# Side-chain swaps in a nanobody against ribosomal protein uS19

The target is uS19, a protein of the small ribosomal subunit.

Target sequence: MPRSVKKGPIVASHLLAKIEKQKNLKNKKVIQTWSRSSTITPIFVGHKIAVYNGREHIPVYITENMVGHKLGEFSPTRTYRGHNKKDKKMQKK

The site considered here spans strands, helices and loops, and mixes hydrophobic, polar and charged side chains. The binder is a nanobody, with three variable loops (CDR1, CDR2 and CDR3) on a framework.

Starting nanobody: QVQLVESGGGLVQAGGSLRLSCAASESISSFELLGWFRQAPGPEREFVATIDGEEDFTYYRNSVKGRFTISRDNAKNTVYLQMNNMKPEDTAVYYCAASRRVYSAHERFFDYWGQGTQVTVSS

This is the structural model for those sequences.
């Protein structure tokens, strides 16, 4: 599906259901998901979500500055030898 | 200047144990996430275990769950990886890493890295 103009956040229903189930808990469990295309909304904040990247689930703790981004942005599908200490794009607005 | 220094690597027999240490030059609580990564011969570096800097939330790659334990001692600015029941496939250079900007275990978001310590598991 080509990228369409966003009419509202796209969130996989099973992911939303898992978040709703635990949103009132103090000790939230890690939610595993394959939904890289789900948009992070304010109800995600404070949850720990392990996002599949084609090889493994990568744990991501959701913060306010992530709202509006897609989960897959924090679990990139490509991994390469050698770290990149100049890779700061995700912390910037 | 943040420095991370690993120690505790070496040669171990299959089924054996090693404990890695990572001494940080700054307070552990100043980081969003700390963790261990490893790189076997080949192009890929993979996360092994992560721990947040202030709370004891931990996460492990599936292949090490139940065998490896990550922990920290904030008074000593040190992160540990206890590796039990080691297997030949655990052979790798192990890196300590830290992030201040994102709570993601993906290596792309870690800005601070140690030099690495070799761990070799003989069969």
């Amino acid at each position: 599906m080509p990228r369409s103009v966003k009419k509202g956040p796209i969130v996989a229903s099973h992911l939303l259901a898992k978040i709703e189930k635990q949103k009132n808990l103090k000790n939230k469990k890690v939610i595993q998901t394959w939904s890289r295309s789900s948009t992070i909304t304010p109800i995600f904040v404070g949850h720990k979500i392990a996002v599949y990247n084609g090889r493994e689930h990568i744990p991501v703790y959701i913060t306010e500055n992530m709202v509006g981004h897609k989960l897959g942005e924090f679990s990139p599908t490509r991994t390469y030898r050698g770290h990149n200490k100049k890779d700061k794009k995700m912390q910037k607005k | 200047q943040v420095q991370l220094v690993e120690s505790g690597g070496g040669l171990v027999q299959a089924g054996g144990s090693l404990r890695l240490s990572c001494a940080a030059s700054e307070s552990i609580s100043s980081f969003e996430l700390l963790g261990w990564f490893r790189q076997a011969p080949g192009p890929e570096r993979e996360f092994v275990a992560t721990i947040d800097g202030e709370e004891d939330f931990t996460y492990y790659r599936n292949s090490v769950k139940g065998r490896f334990t990550i922990s920290r001692d904030n008074a000593k600015n040190t992160v540990y990886l206890q590796m039990n029941n080691m297997k030949p496939e655990d052979t790798a250079v192990y890196y300590c890493a830290a992030s201040r900007r994102v709570y993601s275990a993906h290596e792309r978001f870690f800005d601070y890295w140690g030099q690495g310590t070799q761990v070799t598991v003989s069969s």

Every structure and binding effect here comes from computation, not experiment. Each step makes one swap in the baseline, the best design so far, and only an improvement is carried forward. Numbering runs sequentially along each chain rather than following an antibody scheme.

## Step 1: p.His106Trp

Q: What does a larger aromatic ring do at this CDR3 position?

A: Predicted affinity decreases. Neither the starting nanobody nor the variant docks in a reliable pose, so contacts cannot tell us why.

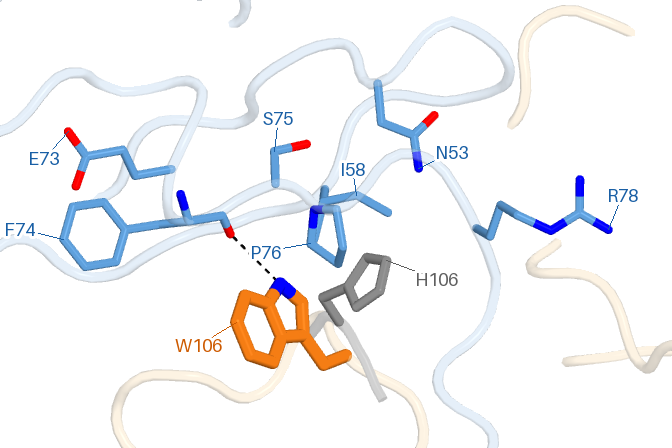
Close-up of p.His106Trp with target Ile58, Phe74 and Pro76, showing the old side chain in gray, the new one in orange and target residues in blue. These views use one predicted model apiece and draw its polar contacts as dashes; the discussion ignores those that don't recur across predictions.

## Step 2: p.Ser104Arg

Q: What if a small CDR3 serine becomes a long, positive arginine?

A: The swap is expected to hurt. The binder's placement is still uncertain, leaving no trustworthy contact to explain the loss.

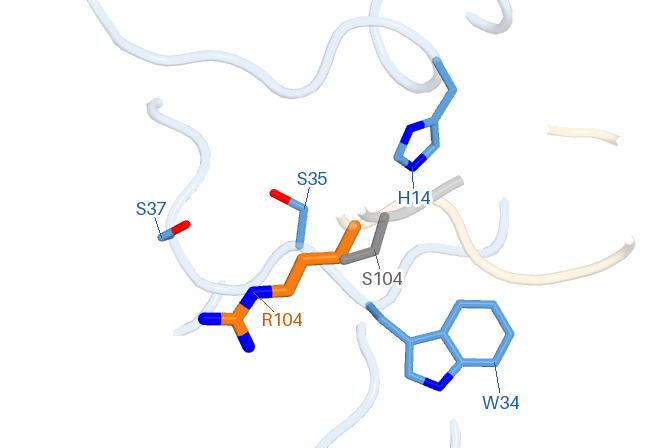
The p.Ser104Arg swap with target His14, Trp34, Ser35 and Ser37, the old binder overlaid on the new pose.

## Step 3: p.Phe109Leu

Q: How does leucine compare with phenylalanine late in CDR3?

A: This variant is a poorer predicted binder. Leucine stays hydrophobic while giving up the ring, but without a settled pose the cause remains open.

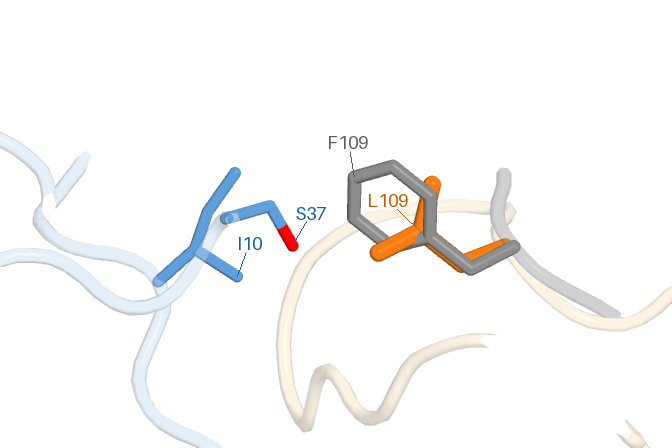
The p.Phe109Leu swap with target Ile10 and Ser37, the old binder overlaid on the new pose.

## Step 4: p.Phe109Met

Q: And a flexible methionine at the same position?

A: It is expected to reduce affinity too. No dependable pose emerges, and the starting nanobody remains the baseline.

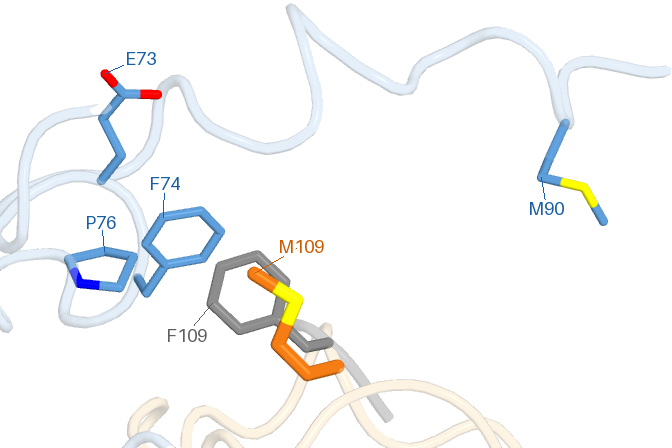
The p.Phe109Met swap with target Glu73, Phe74, Pro76 and Met90.

## Step 5: p.Arg101Gly

Q: What follows from removing an arginine side chain early in CDR3?

A: Predicted affinity increases, and Gly101 joins the baseline. A credible pose now appears, although the glycine makes no lasting contact with the target. The benefit is probably indirect: glycine may let the loop bend differently, or shedding a positive charge may ease the approach to a target rich in lysine and arginine.

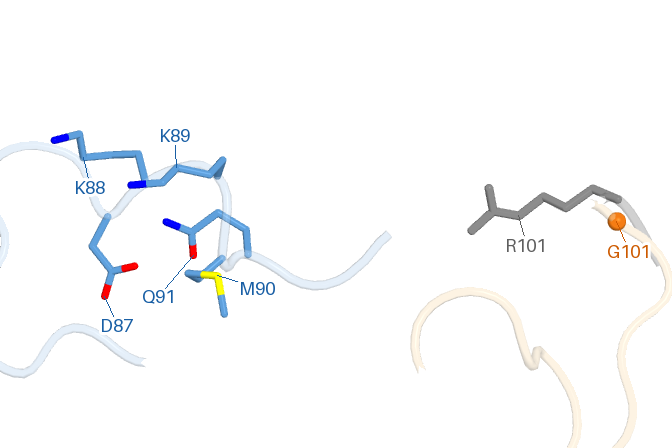
The p.Arg101Gly swap with target Asp87, Lys88, Lys89, Met90 and Gln91.

## Step 6: p.Arg108Lys

Q: Does it matter which positive residue sits at CDR3 position 108?

A: Predicted affinity is essentially unchanged, so the baseline stands. Arginine rests against target Pro76, whereas lysine rests against target Tyr80, and framework Glu44 picks up contact with target Arg55. The rearrangement seems to be an even trade.

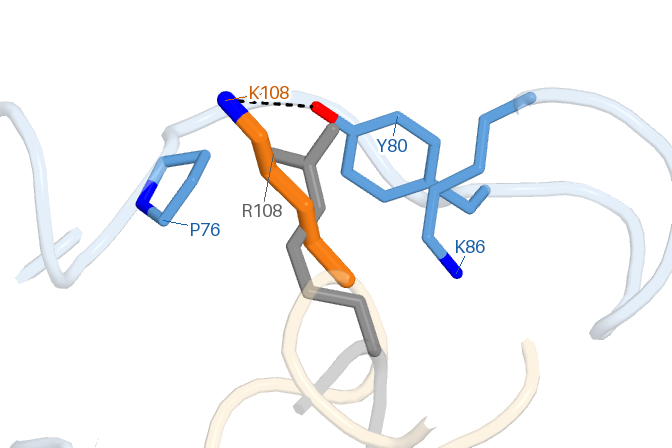
The p.Arg108Lys swap with target Pro76, Tyr80 and Lys86.

## Step 7: p.Val102Leu

Q: What does one extra carbon do at CDR3 position 102?

A: It is expected to reduce affinity sharply. Valine lies against target Phe74, and with leucine the pose is no longer reliable. The longer side chain may not fit the way this baseline sits on the target.

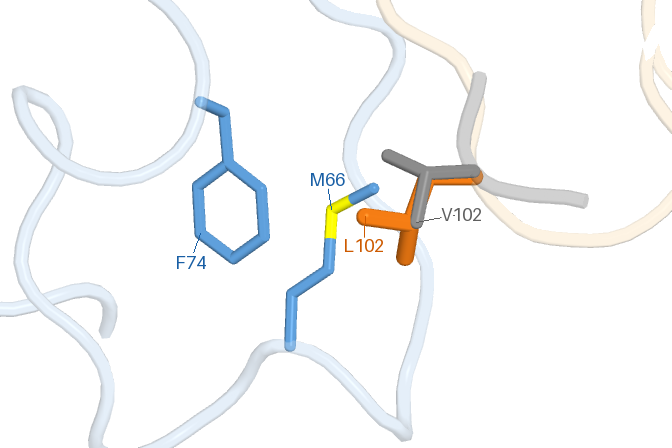
The p.Val102Leu swap with target Met66 and Phe74.

## Step 8: p.Arg108Met

Q: What happens when CDR3 position 108 loses its charge?

A: The swap is expected to make little difference and is not kept. Methionine meets target Pro76 as arginine does, while binder Glu107 gains contact with target Thr79. Since arginine, lysine and methionine fare alike, a long flexible chain appears sufficient here, charged or not.

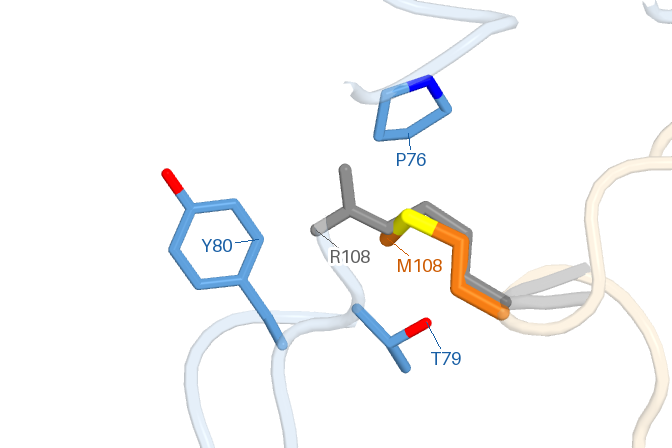
The p.Arg108Met swap with target Pro76, Thr79 and Tyr80, the old binder overlaid on the new pose.

## Step 9: p.Tyr59Arg

Q: How does arginine fare in place of a CDR2 tyrosine?

A: The result is a much poorer predicted binder. The tyrosine covers target Val30, Ala50 and Pro59 and hydrogen-bonds to target Gln32; with arginine, no convincing pose remains. A flat ring plausibly suits this nonpolar patch better than a flexible, charged chain.

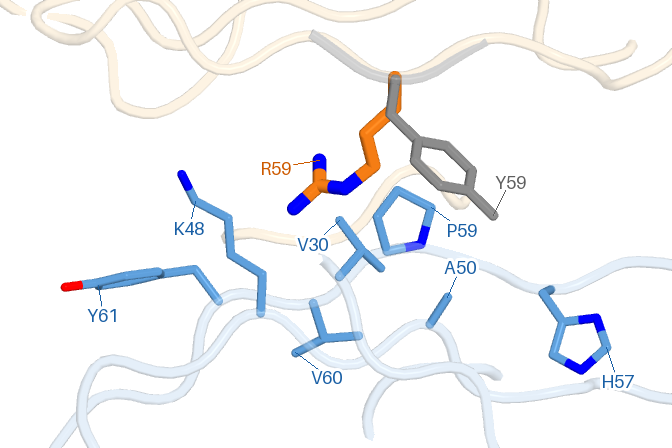
The p.Tyr59Arg swap with target Val30, Lys48, Ala50 and Pro59, the variant overlaid on the earlier design's pose.

## Step 10: p.Phe57Gly

Q: What about removing the nearby CDR2 ring altogether?

A: Predicted affinity holds about level, and the baseline keeps Phe57. That ring leans on target Val30 and Lys48, while glycine only grazes Lys48. These contacts apparently add little in this pose: touching the target does not make a residue essential.

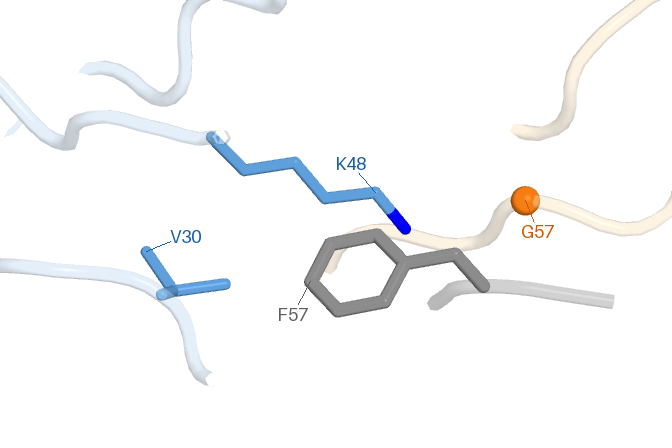
The p.Phe57Gly swap with target Val30 and Lys48.

## Step 11: p.Asp52Leu

Q: What comes of exchanging a CDR2 aspartate for leucine, similar in shape but uncharged?

A: The swap is expected to enhance affinity, and Leu52 joins Gly101 in the baseline. Aspartate forms a salt bridge with target Lys48, whereas leucine has no persistent partner. The pose shifts, however, and binder Tyr103 gains contact with target Thr63. Perhaps the salt bridge was holding the nanobody in a less favorable position.

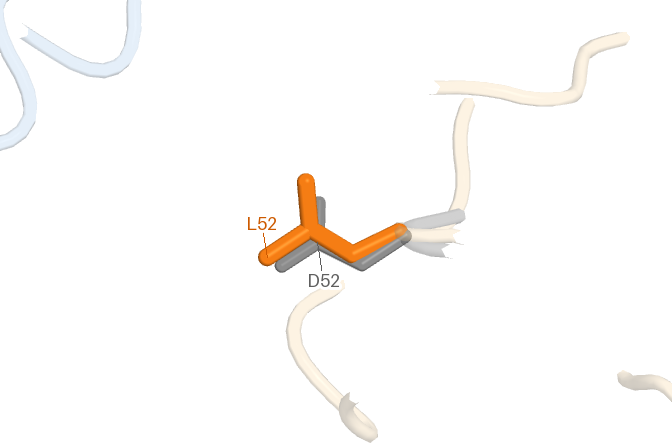
The p.Asp52Leu swap, with the old binder overlaid on the new pose and no target residue near enough to draw.

## Step 12: p.Phe109Lys

Q: On this baseline, what does lysine do at CDR3 position 109?

A: Predicted affinity decreases steeply. Phenylalanine nestles against target Phe74 and Pro76, and lysine leaves the docking uncertain. A charged tip is probably a poor partner for those nonpolar rings.

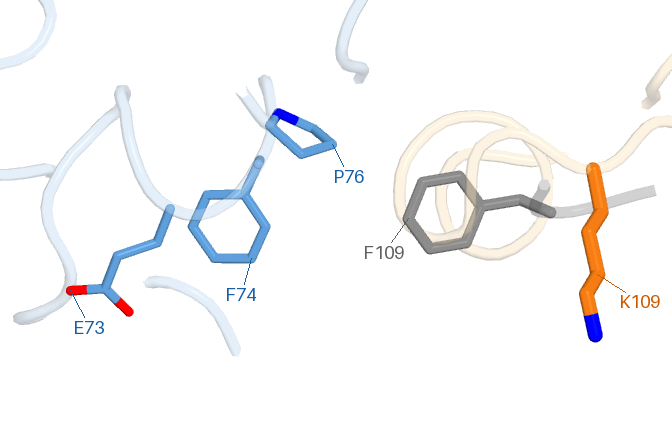
The p.Phe109Lys swap with target Glu73, Phe74 and Pro76.

## Step 13: p.Phe109Leu

Q: How does leucine at 109 fare now that Gly101 and Leu52 are present?

A: It is expected to hurt badly. The defined pose, with phenylalanine against target Phe74 and Pro76, is lost. Hydrophobicity alone seems insufficient, which suggests that the ring's size or flat face matters.

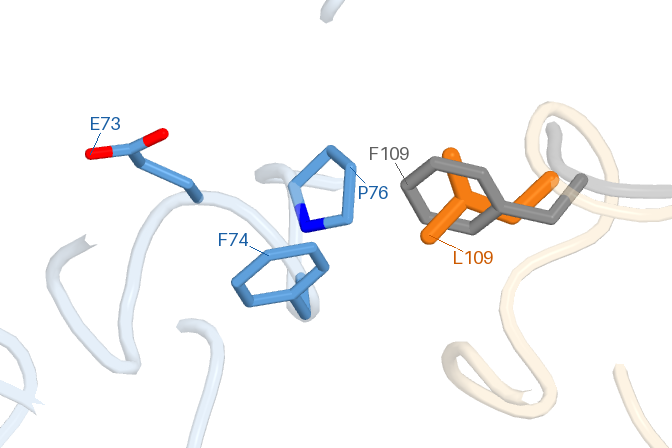
The p.Phe109Leu swap with target Glu73, Phe74 and Pro76.

## Step 14: p.His106Ile

Q: What if the CDR3 histidine becomes a branched, nonpolar isoleucine?

A: This is a far poorer predicted binder. Histidine touches target Ile58, Ser75 and Pro76 and hydrogen-bonds to the Pro76 backbone. Isoleucine's side chain cannot make that bond, and its pose is unreliable. Tryptophan can donate a hydrogen bond yet also fell short on the starting design, so histidine's compact shape may count as well.

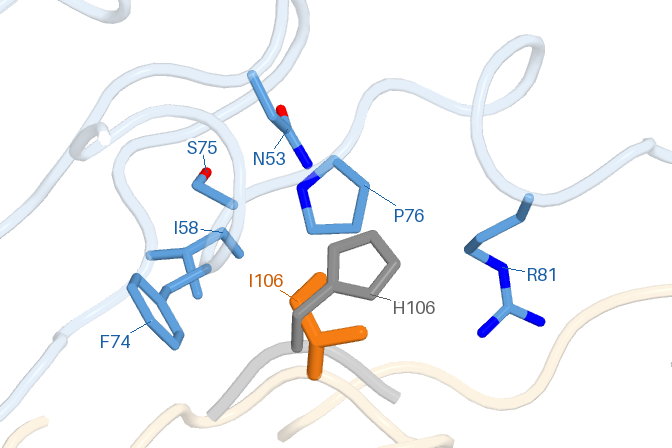
The p.His106Ile swap with target Ile58, Ser75 and Pro76.

## Step 15: p.Phe109Glu

Q: What does a negative charge do at CDR3 position 109?

A: Glutamate is expected to reduce affinity. It gives up phenylalanine's hold on target Phe74 and Pro76, finds no stable partner, and the pose moves. Binder Tyr103 leaves target Tyr61 and Thr63 to touch Met66 and hydrogen-bond to Asn65. Binder His106 loses target Ile58, while binder Glu55 forms a salt bridge with target Lys48. The new contacts apparently do not repay the lost packing.

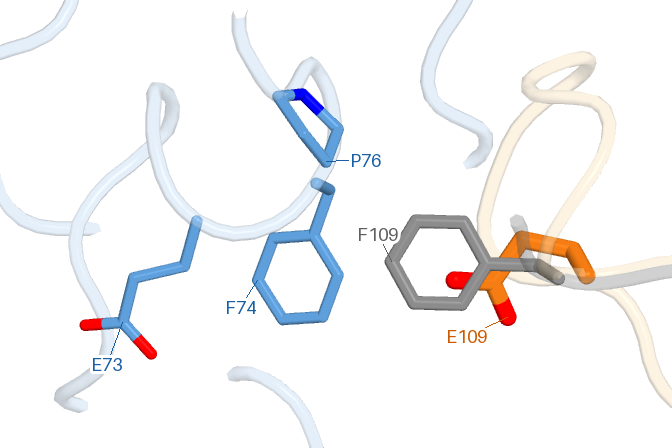
The p.Phe109Glu swap with target Glu73, Phe74 and Pro76.

## Step 16: p.Ser104Asn

Q: How does a somewhat larger polar residue do at CDR3 position 104?

A: Predicted affinity decreases greatly. Serine hydrogen-bonds to the backbone of target Phe74, and asparagine yields no dependable pose. Together with the earlier arginine result, this suggests room for only a small side chain.

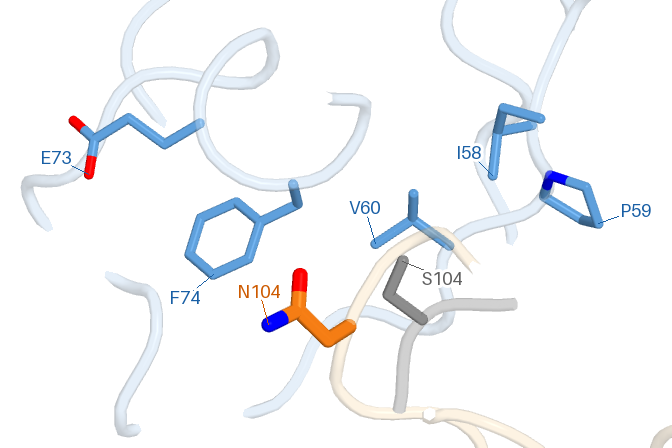
The p.Ser104Asn swap with target Val60, Glu73 and Phe74.

## Step 17: p.Val102Leu

Q: What does leucine at CDR3 position 102 do with Leu52 in place?

A: It is expected to enhance affinity greatly, and it is kept. Valine now only brushes target Met66 and Phe74, whereas leucine settles against target Tyr61 as the pose shifts. Framework Phe47 gains target Glu56 and Ile58, and CDR2 Thr50 hydrogen-bonds to target Tyr61. In exchange, binder Tyr103 stops packing against target Tyr61 and Thr63, and binder His106 leaves target Ile58.

The same swap was strongly unfavorable in step 7, and the two baselines differ only at position 52. Leu52 presumably permits an arrangement in which both leucines can reach the target's Tyr61 ring.

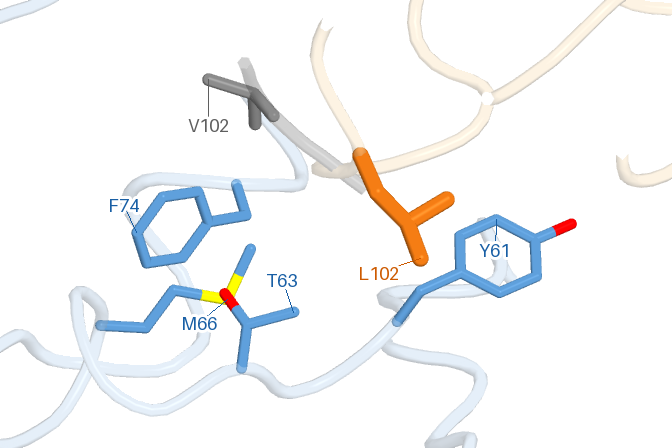
The p.Val102Leu swap with target Tyr61, Thr63, Met66 and Phe74.

## The resulting design

The best design carries p.Asp52Leu + p.Arg101Gly + p.Val102Leu. It is a far better predicted binder than the start, and its interface is modelled with confidence.

Final nanobody: QVQLVESGGGLVQAGGSLRLSCAASESISSFELLGWFRQAPGPEREFVATILGEEDFTYYRNSVKGRFTISRDNAKNTVYLQMNNMKPEDTAVYYCAASRGLYSAHERFFDYWGQGTQVTVSS

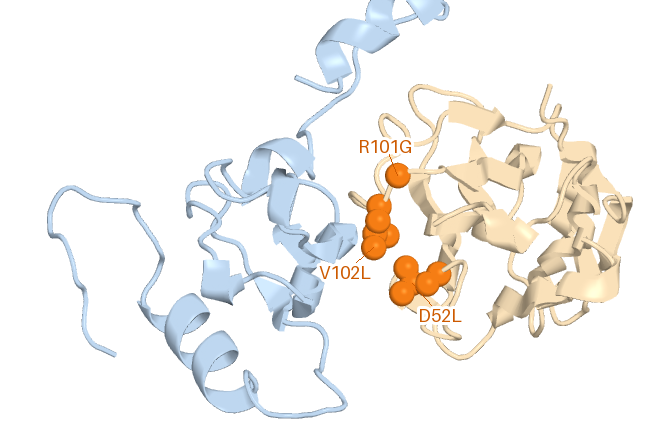
The whole final complex, with the target pale blue, the binder pale orange and side chains that differ from the start as orange spheres.

## What this target wants from a binder

The predictions favor nonpolar cover for target Tyr61, supplied by binder Leu33, Leu52, Phe57 and Leu102, with a hydrogen bond from Thr50. Binder Tyr103 and Ala105 pair backbone to backbone with target Tyr61 and Pro59, respectively. Framework Phe47 adds packing, and binder Glu44 and Arg61 form salt bridges with target Arg55 and Glu56, though these positions go untested.

Around target Phe74 and Pro76, the favored binder residues are a small hydrogen-bonding serine at 104, a compact histidine at 106 and an aromatic phenylalanine at 109. Binder Tyr59 suits the patch at target Val30 and Pro59, and glycine is preferred to arginine at binder position 101. Binder positions 57 and 108 look tolerant, at least in the earlier pose.

The predictions argue against arginine at binder position 59, extra bulk at 104, tryptophan or isoleucine at 106, and aliphatic or charged replacements at 109. They also argue against leucine at 102 while aspartate remains at 52: this target favors the two leucines together.